User: The target is a TerB family tellurite resistance protein from the Bacteroidota/Chlorobiota group, and the binder is a 74-residue minibinder.

Target sequence: MPTPPTTFGTLDLSALAEAERLAFYGALFAMSAADRSMDASETDRIFESLDLSDVSPEGRKRVLAQAIHPPPLERCVLALKDAGLAIRRGLMLNLIDIVLADESIEPGEHLGLHQARQILDLSRDEVAELHNVAYAVQQAGTVTRPIGLPNESA

Starting binder: SEEEAEELIDYYRRLALRVVRYAVKEGWPESEIEEVVRIYGEALLERLGPAGEDRVRRFVEEVIREAYRMMRAQ

This is the structural model for those sequences.
Amino acid sequence: MPTPPTTFGTLDLSALAEAERLAFYGALFAMSAADRSMDASETDRIFESLDLSDVSPEGRKRVLAQAIHPPPLERCVLALKDAGLAIRRGLMLNLIDIVLADESIEPGEHLGLHQARQILDLSRDEVAELHNVAYAVQQAGTVTRPIGLPNESA
Amino acid sequence: SEEEAEELIDYYRRLALRVVRYAVKEGWPESEIEEVVRIYGEALLERLGPAGEDRVRRFVEEVIREAYRMMRAQ
């Protein structure tokens, strides 16, 4: 019997409304802002996740402003609480990916991951699996972000 | 402290340059890139307080200058 997959792909955000997509990116910026020692690695991961080609000009400016004026993480995650499982797990996975870019986890980051898990209605076992995927992403080198799990349509 | 201020300015500069690099690559108009940089300057001024006005002005000028260099390099 195969174990749960540790493989990954690219998360598809095309079904999200603009406000939901902005909340997704806002959550990433909010998590990165919890650590003032953010390095190029964390920043690159967020910008690798951005696809603003179908976002309004006003929305584009708002997303880039979120890097320095991040919205509260809880607000962003709440905006996605009713999204499908693929989006909710995908958001959680990408938040973990950002936290792992920093070799130490700050208390604010730990609290943020805990709150996101509860809001997104994900079990501790599911989040443990997402951590394993994030570790695999770190080992893979070149990946396309935002990271997704294949065949996640529950 | 001066060390904390310099660290904060360096953090804002790195982030602003990353944002500018993204916007230049995506072909944003010059005026929109400048607008985003000024938003970053306002945020930095808020954190440094009024004593930081000259530092913020220099920060904005430096980042915009680099944006122009990036645009010419494309």
């Amino acid at each position: 019997m195969p174990t749960p997959p540790t493989t990954f792909g690219t998360l598809d955000l095309s079904a999200l409304a603009e406000a939901e997509r902005l909340a997704f990116y806002g959550a990433l910026f909010a998590m990165s802002a919890a650590d003032r020692s953010m390095d190029a690695s964390e920043t690159d991961r967020i910008f690798e996740s951005l696809d603003l080609s179908d976002v309004s000009p006003e929305g584009r400016k708002r997303v880039l402003a979120q890097a320095i004026h991040p919205p509260p993480l809880e607000r962003c995650v709440l905006a996605l609480k009713d999204a499908g499982l693929a989006i909710r797990r995908g958001l959680m996975l990408n938040l973990i990916d950002i936290v792992l870019a920093d070799e130490s986890i700050e208390p604010g980051e730990h609290l943020g991951l805990h709150q996101a898990r509860q809001i997104l209605d994900l079990s501790r076992d599911e989040v443990a699996e997402l951590h394993n995927v994030a570790y695999a992403v770190q080992q893979a080198g070149t990946v396309t972000r935002p990271i997704g799990l294949p065949n996640e349509s529950a | 402290s001066e060390e904390e201020a310099e660290e904060l300015i360096d953090y804002y500069r790195r982030l602003a340059l990353r944002v500018v690099r993204y916007a230049v690559k995506e072909g944003w108009p010059e005026s929109e890139i400048e607008e985003v940089v000024r938003i970053y300057g306002e945020a930095l001024l808020e954190r440094l307080g009024p004593a930081g006005e000259d530092r913020v002005r220099r920060f904005v000028e430096e980042v915009i200058r680099e944006a122009y260099r990036m645009m010419r390099a494309q």

What is the site like?

Advisor: It is largely helical, with the target's hydrophobic Phe47, Leu50, Leu52, Leu64 and Ile68 alongside its charged Asp44, Arg60 and Lys61. The binder meets it with two helices and the loop between them. Every structure here is modelled, and every effect on binding comes from calculation rather than experiment.

User: The first trial is Ile39→Leu in the binder's second helix, where isoleucine only grazes target Ala65 and His69. What happens?

Advisor: Predicted binding is much weaker than for the starting design. Leucine finds no consistent partner, and binder Ala43 loses contact with target Ile68. The different branching may disturb neighboring packing.

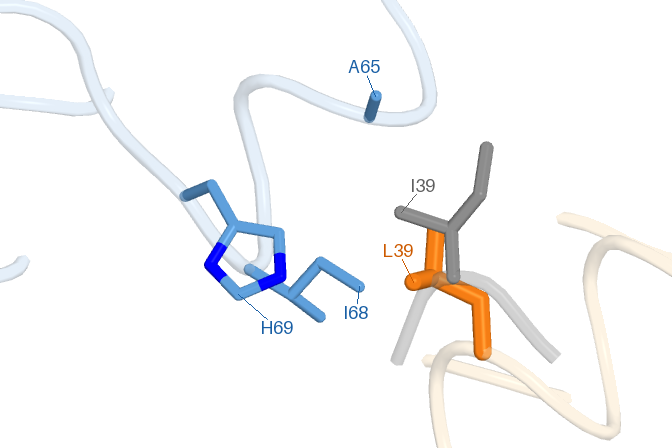
Ile39→Leu near target Ala65, Ile68 and His69, with the old side chain gray, the new one orange and target residues blue. These views use one predicted model apiece and draw its polar contacts as dashes; the text goes by what most predictions agree on, which may be fewer bonds.

User: What about Glu35→Asp, where the second helix forms a salt bridge with target Lys61?

Advisor: This design is predicted to bind more tightly and becomes the incumbent, the design on which further mutations build. Aspartate keeps the salt bridge and also rests against the lysine. Being one methylene shorter, it may hold the same charge in place with less flexibility.

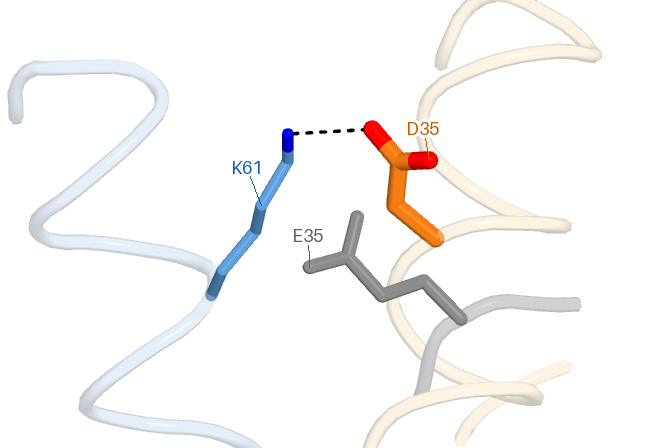
Glu35→Asp beside target Lys61.

User: In the first helix, binder Arg18 pairs with target Asp44 and lies against Thr43 and Phe47. How does Arg18→Trp fare?

Advisor: It is far less likely to bind, by the model. Tryptophan touches target Asp44 and Phe47, while binder Tyr22 trades its Phe47 contact for a hydrogen bond to the backbone of target Leu52. A neutral ring probably cannot make up for the lost salt bridge.

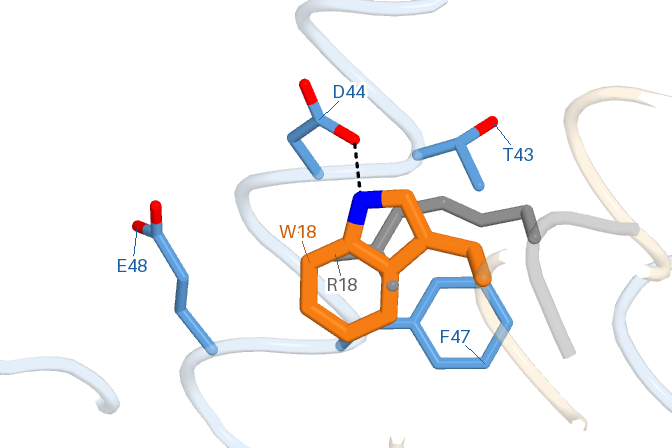
Arg18→Trp among target Thr43, Asp44, Phe47 and Glu48.

User: And Arg18→Ser + Asp35→Leu, changing the partners of target Asp44 and Lys61?

Advisor: The pair is predicted to be strongly deleterious. The binder cannot be placed reliably, so its new contacts are unknown. Removing two salt bridges is a plausible cause, though each mutation's share is unclear.

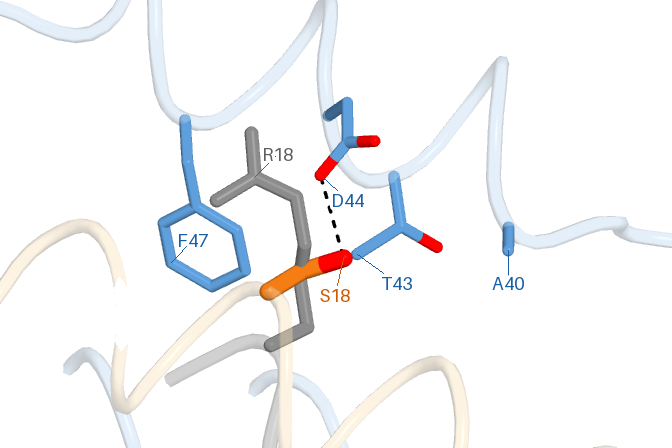
Arg18→Ser with target Ala40, Thr43, Asp44 and Phe47.

User: Next is Val19→Leu + Ala43→His. The first-helix valine touches target Phe47 and Leu64, and the second-helix alanine touches target Ile68 and His69.

Advisor: Predicted binding is weaker than the incumbent's. Both new residues keep the same partners, so the contacts offer no explanation. Either larger side chain could fit less comfortably.

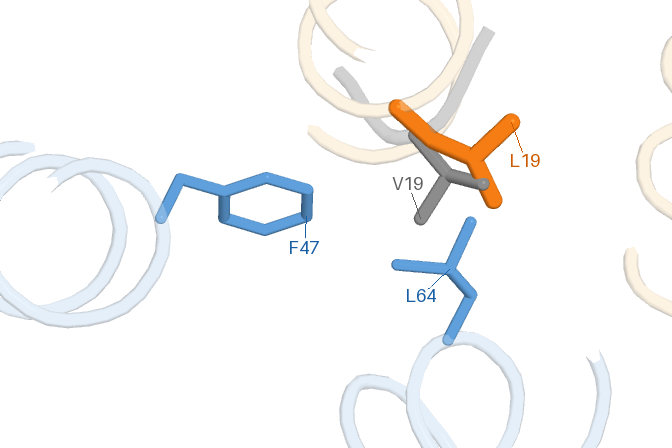
Val19→Leu beside target Phe47 and Leu64.

User: What of Arg18→Thr + Pro29→Trp? The arginine bridges to target Asp44, while the loop proline just brushes target Arg60.

Advisor: This variant is predicted to bind more weakly. Threonine hydrogen-bonds to target Asp44 and touches Phe47, while tryptophan makes no lasting contact. Binder Leu15 and Ile39 pick up target Ala40 and Ala65, respectively. A neutral hydrogen bond may be a poor substitute for a charge pair, although the loop mutation could also contribute.

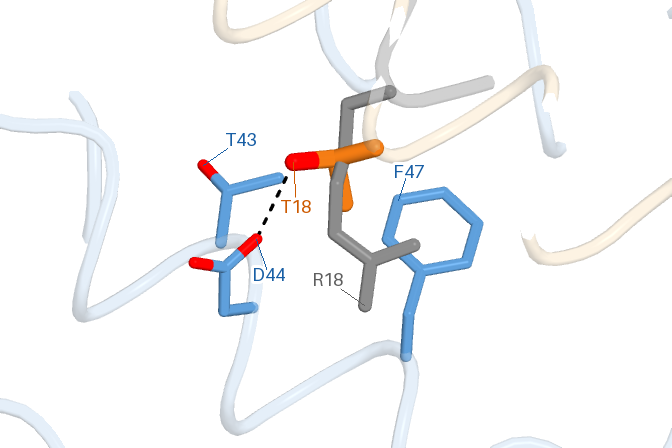
Arg18→Thr with target Thr43, Asp44 and Phe47.

User: Binder Tyr12, in the first helix, leans on target Ile68. What does Tyr12→Phe do?

Advisor: It is predicted to be beneficial, and joins Asp35 in the incumbent. The ring still meets target Ile68. Only the hydroxyl is gone, so a less polar ring may better suit this hydrophobic neighbor.

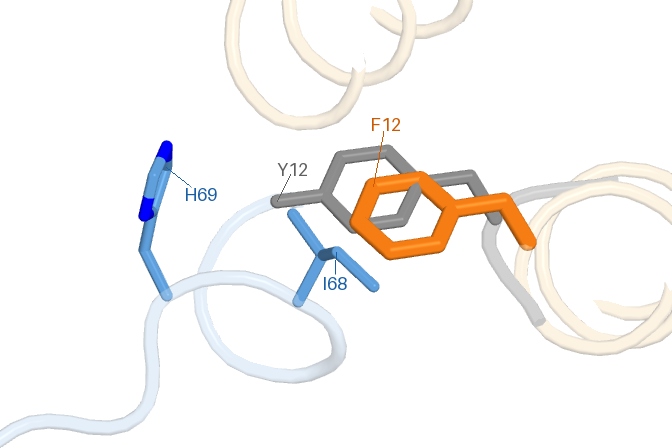
Tyr12→Phe near target Ile68 and His69.

User: And Phe12→Leu, at that same contact with target Ile68?

Advisor: By the model, the design is less likely to bind, so phenylalanine stays. Leucine still reaches target Ile68, but binder Ala43 loses target His69. Hydrophobicity alone seems insufficient, and the ring's size or flat shape may matter.

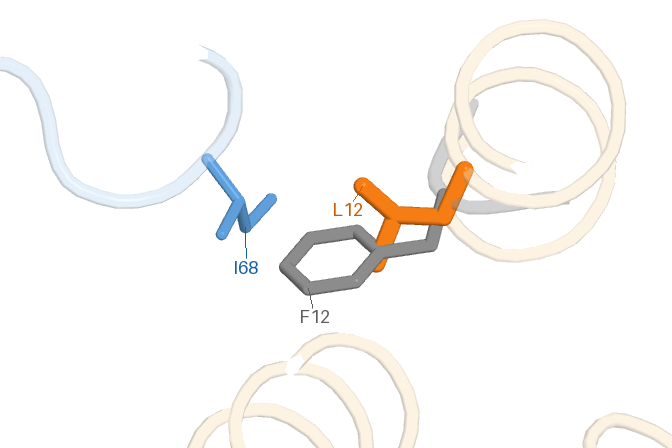
Phe12→Leu beside target Ile68.

User: How about Arg18→Phe, replacing the side chain that spans target Thr43, Asp44 and Phe47?

Advisor: Predicted binding is far weaker. The ring touches target Asp44 and Phe47 without a salt bridge. Elsewhere, the binder gains contacts around target Asp39 and Ala40 but loses some with Phe47, Lys61 and Ala67. As with tryptophan, an uncharged ring is probably a poor neighbor for the carboxylate.

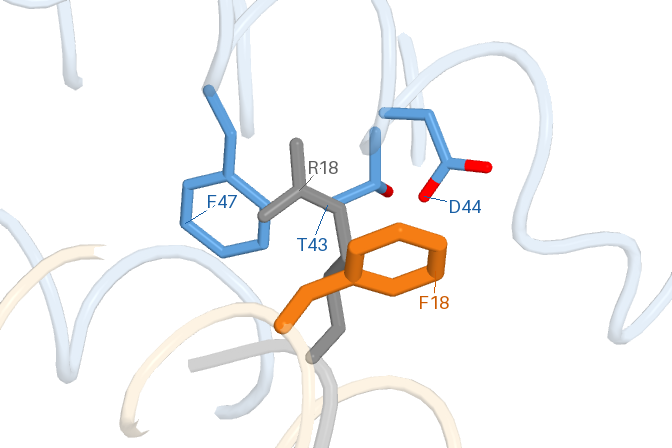
Arg18→Phe with target Thr43, Asp44 and Phe47.

User: Binder Ala43 sits against target Ile68 and His69. What follows from Ala43→Met?

Advisor: The design is predicted to bind much more weakly. Methionine keeps both partners, but other contacts shift: target Lys61 and Leu64 gain binder Ile39 and Tyr40 while losing binder Trp28 and Tyr22. This suggests that the binder settles differently to accommodate the long, flexible chain.

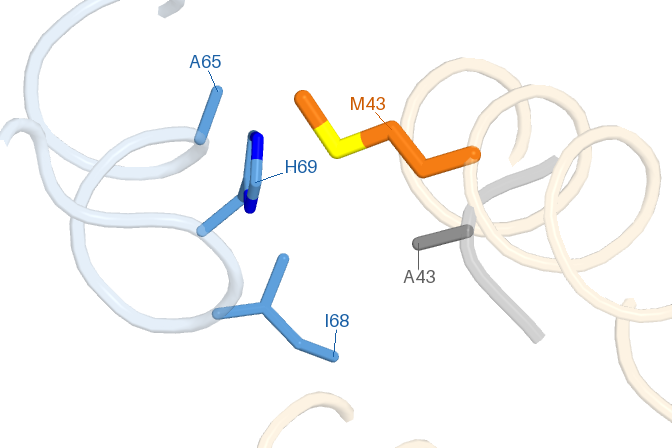
Ala43→Met near target Ala65, Ile68 and His69.

User: What does Arg18→Leu do to the position that pairs with target Asp44 and touches Thr43 and Phe47?

Advisor: It is predicted to be deleterious. Leucine lies against target Asp44 and Phe47. Binder Tyr11 gains target Asp39, and binder Leu15 exchanges target Ala67 for Ala40 and Thr43. Extra packing again seems unable to replace the positive charge.

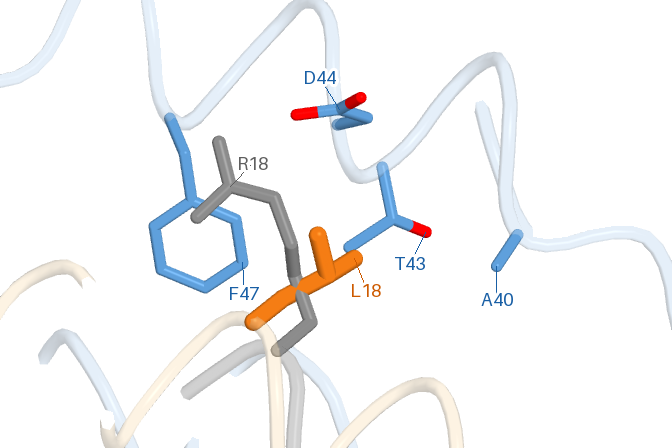
Arg18→Leu among target Ala40, Thr43, Asp44 and Phe47.

User: In the second helix, binder Tyr40 hydrogen-bonds to the backbone of target Leu64 and touches Ile68. What about Tyr40→His?

Advisor: The model makes binding far less likely. Histidine retains target Ile68 but loses the hydrogen bond, probably because it is too short to reach where the hydroxyl does. Binder Asp35 also loses its packing against target Lys61, and new contacts with target Ala40 and Ala65 apparently do not compensate.

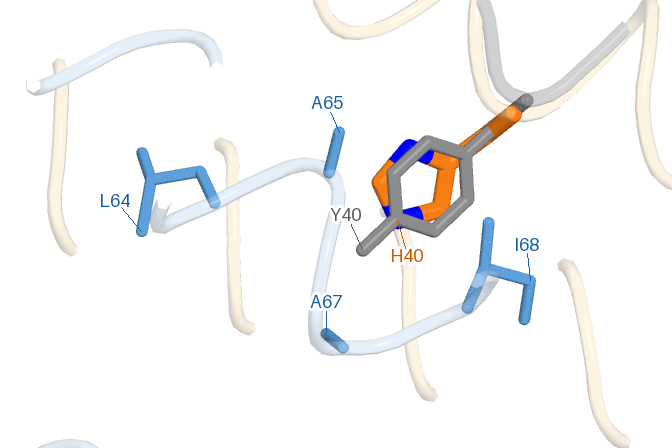
Tyr40→His with target Leu64, Ala65, Ala67 and Ile68.

User: And Glu32→Ala, where the second helix has a salt bridge to target Arg60?

Advisor: Predicted binding is weaker. Alanine only skims target Lys61 and cannot pair with Arg60, which suggests that this charge pair contributes too.

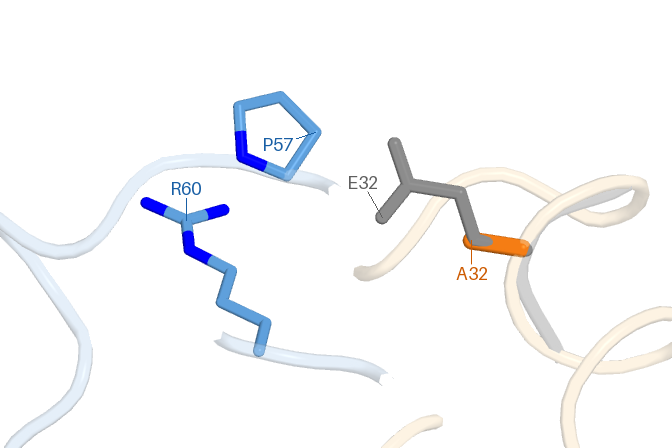
Glu32→Ala near target Pro57 and Arg60.

User: Binder Tyr22, in the first helix, nestles among target Phe47, Leu50, Leu52 and Leu64. How does Tyr22→Phe fare?

Advisor: It is predicted to bind more weakly. Phenylalanine keeps the same partners, so packing does not explain the result. The tyrosine hydrogen-bonds to the backbone of target Leu52 in some other modelled variants, hinting at a role for its hydroxyl.

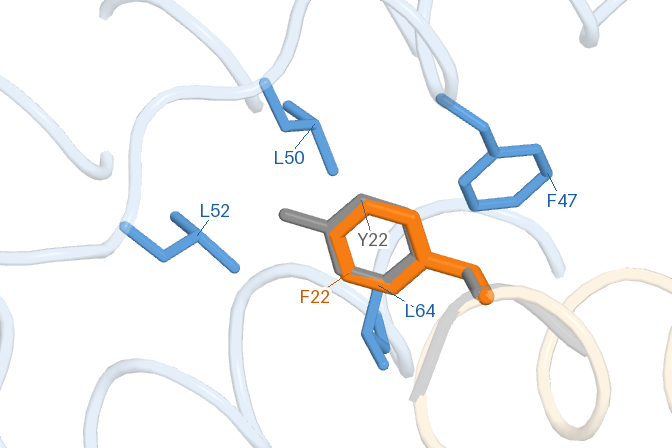
Tyr22→Phe among target Phe47, Leu50, Leu52 and Leu64.

User: What about Val19→Ala, where valine meets target Phe47 and Leu64?

Advisor: Predicted binding is stronger, and Ala19 enters the incumbent. Alanine keeps both partners. Binder Val36 gains target Leu64, binder Leu15 trades target Ala67 for Thr43, and binder Tyr22 loses target Phe47. A smaller side chain may let the helices seat more comfortably on the target.

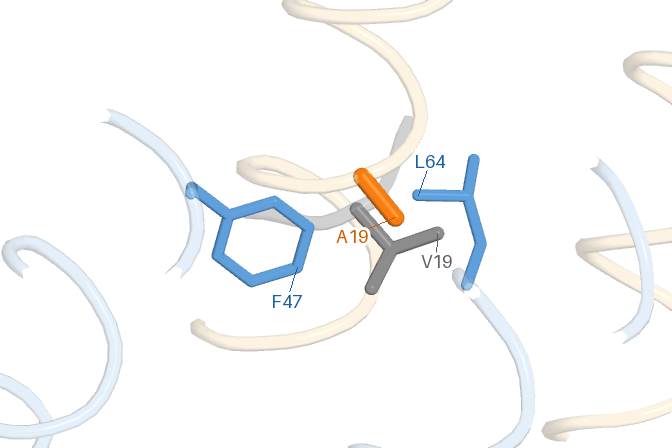
Val19→Ala beside target Phe47 and Leu64.

User: Next is Arg14→Glu + Ala43→Phe. The first-helix arginine hardly reaches target Ala40, and the alanine contacts target Ile68 and His69.

Advisor: This design is more likely to bind, by the model, and both mutations are carried forward. Glutamate remains marginal, while phenylalanine lies against target Ile68 and His69. Binder Tyr11 gains target Asp39 and Ile68, and binder Arg18 adds a hydrogen bond to the backbone of target Ala40. A flat ring may fit where methionine does not, but the charge reversal or the presence of binder Ala19 could also matter, so neither mutation earns the credit alone.

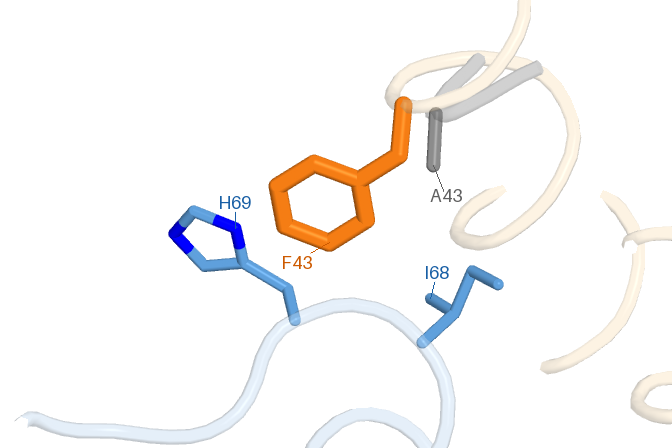
Ala43→Phe beside target Ile68 and His69.

User: And Glu7→Arg + Leu15→Ile in the first helix? The glutamate touches target Met38, and the leucine touches target Ala40, Thr43 and Ile68.

Advisor: The pair is predicted to be roughly neutral, so the incumbent stands. Both positions keep their partners, isoleucine adds target Ala67, and binder Glu14 settles against target Ala40. The positions may be tolerant, or the two effects may cancel.

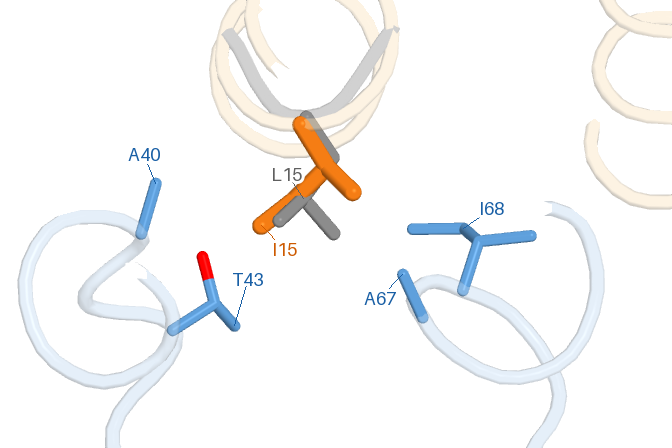
Leu15→Ile among target Ala40, Thr43, Ala67 and Ile68.

User: Which design comes out best overall?

Advisor: The one carrying Tyr12→Phe + Arg14→Glu + Val19→Ala + Glu35→Asp + Ala43→Phe. It is predicted to bind much more tightly than the start, and its interface is modelled with confidence.

Final binder: SEEEAEELIDYFRELALRAVRYAVKEGWPESEIEDVVRIYGEFLLERLGPAGEDRVRRFVEEVIREAYRMMRAQ

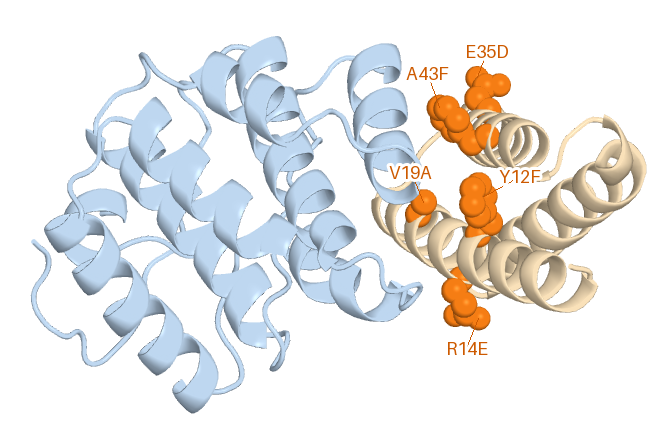
The final complex, with the target pale blue, the binder pale orange and side chains that differ from the start as orange spheres.

User: So what does this target want from a binder?

Advisor: The predictions favor a closely fitted hydrophobic center flanked by complementary charges. The binder's Arg18 pairs with target Asp44, its Glu32 with target Arg60, and its Asp35, preferred over glutamate, with target Lys61.

In the center, they favor small alanine at binder position 19, facing target Phe47 and Leu64, and phenylalanine at 12 against target Ile68. Phenylalanine at 43 is supported only together with binder Glu14. Tyrosine is preferred at 22 and 40, where it combines packing with hydrogen bonds to the target's backbone in the final model. Binder Glu7, Tyr11, Leu15, Trp28 and Val36 complete the interface, though no trial isolates them.

The predictions argue against replacing the binder's salt-bridge residues with neutral ones, especially aromatic rings at 18. They also disfavor leucine at 12 or 39, phenylalanine at 22, histidine at 40 and methionine at 43.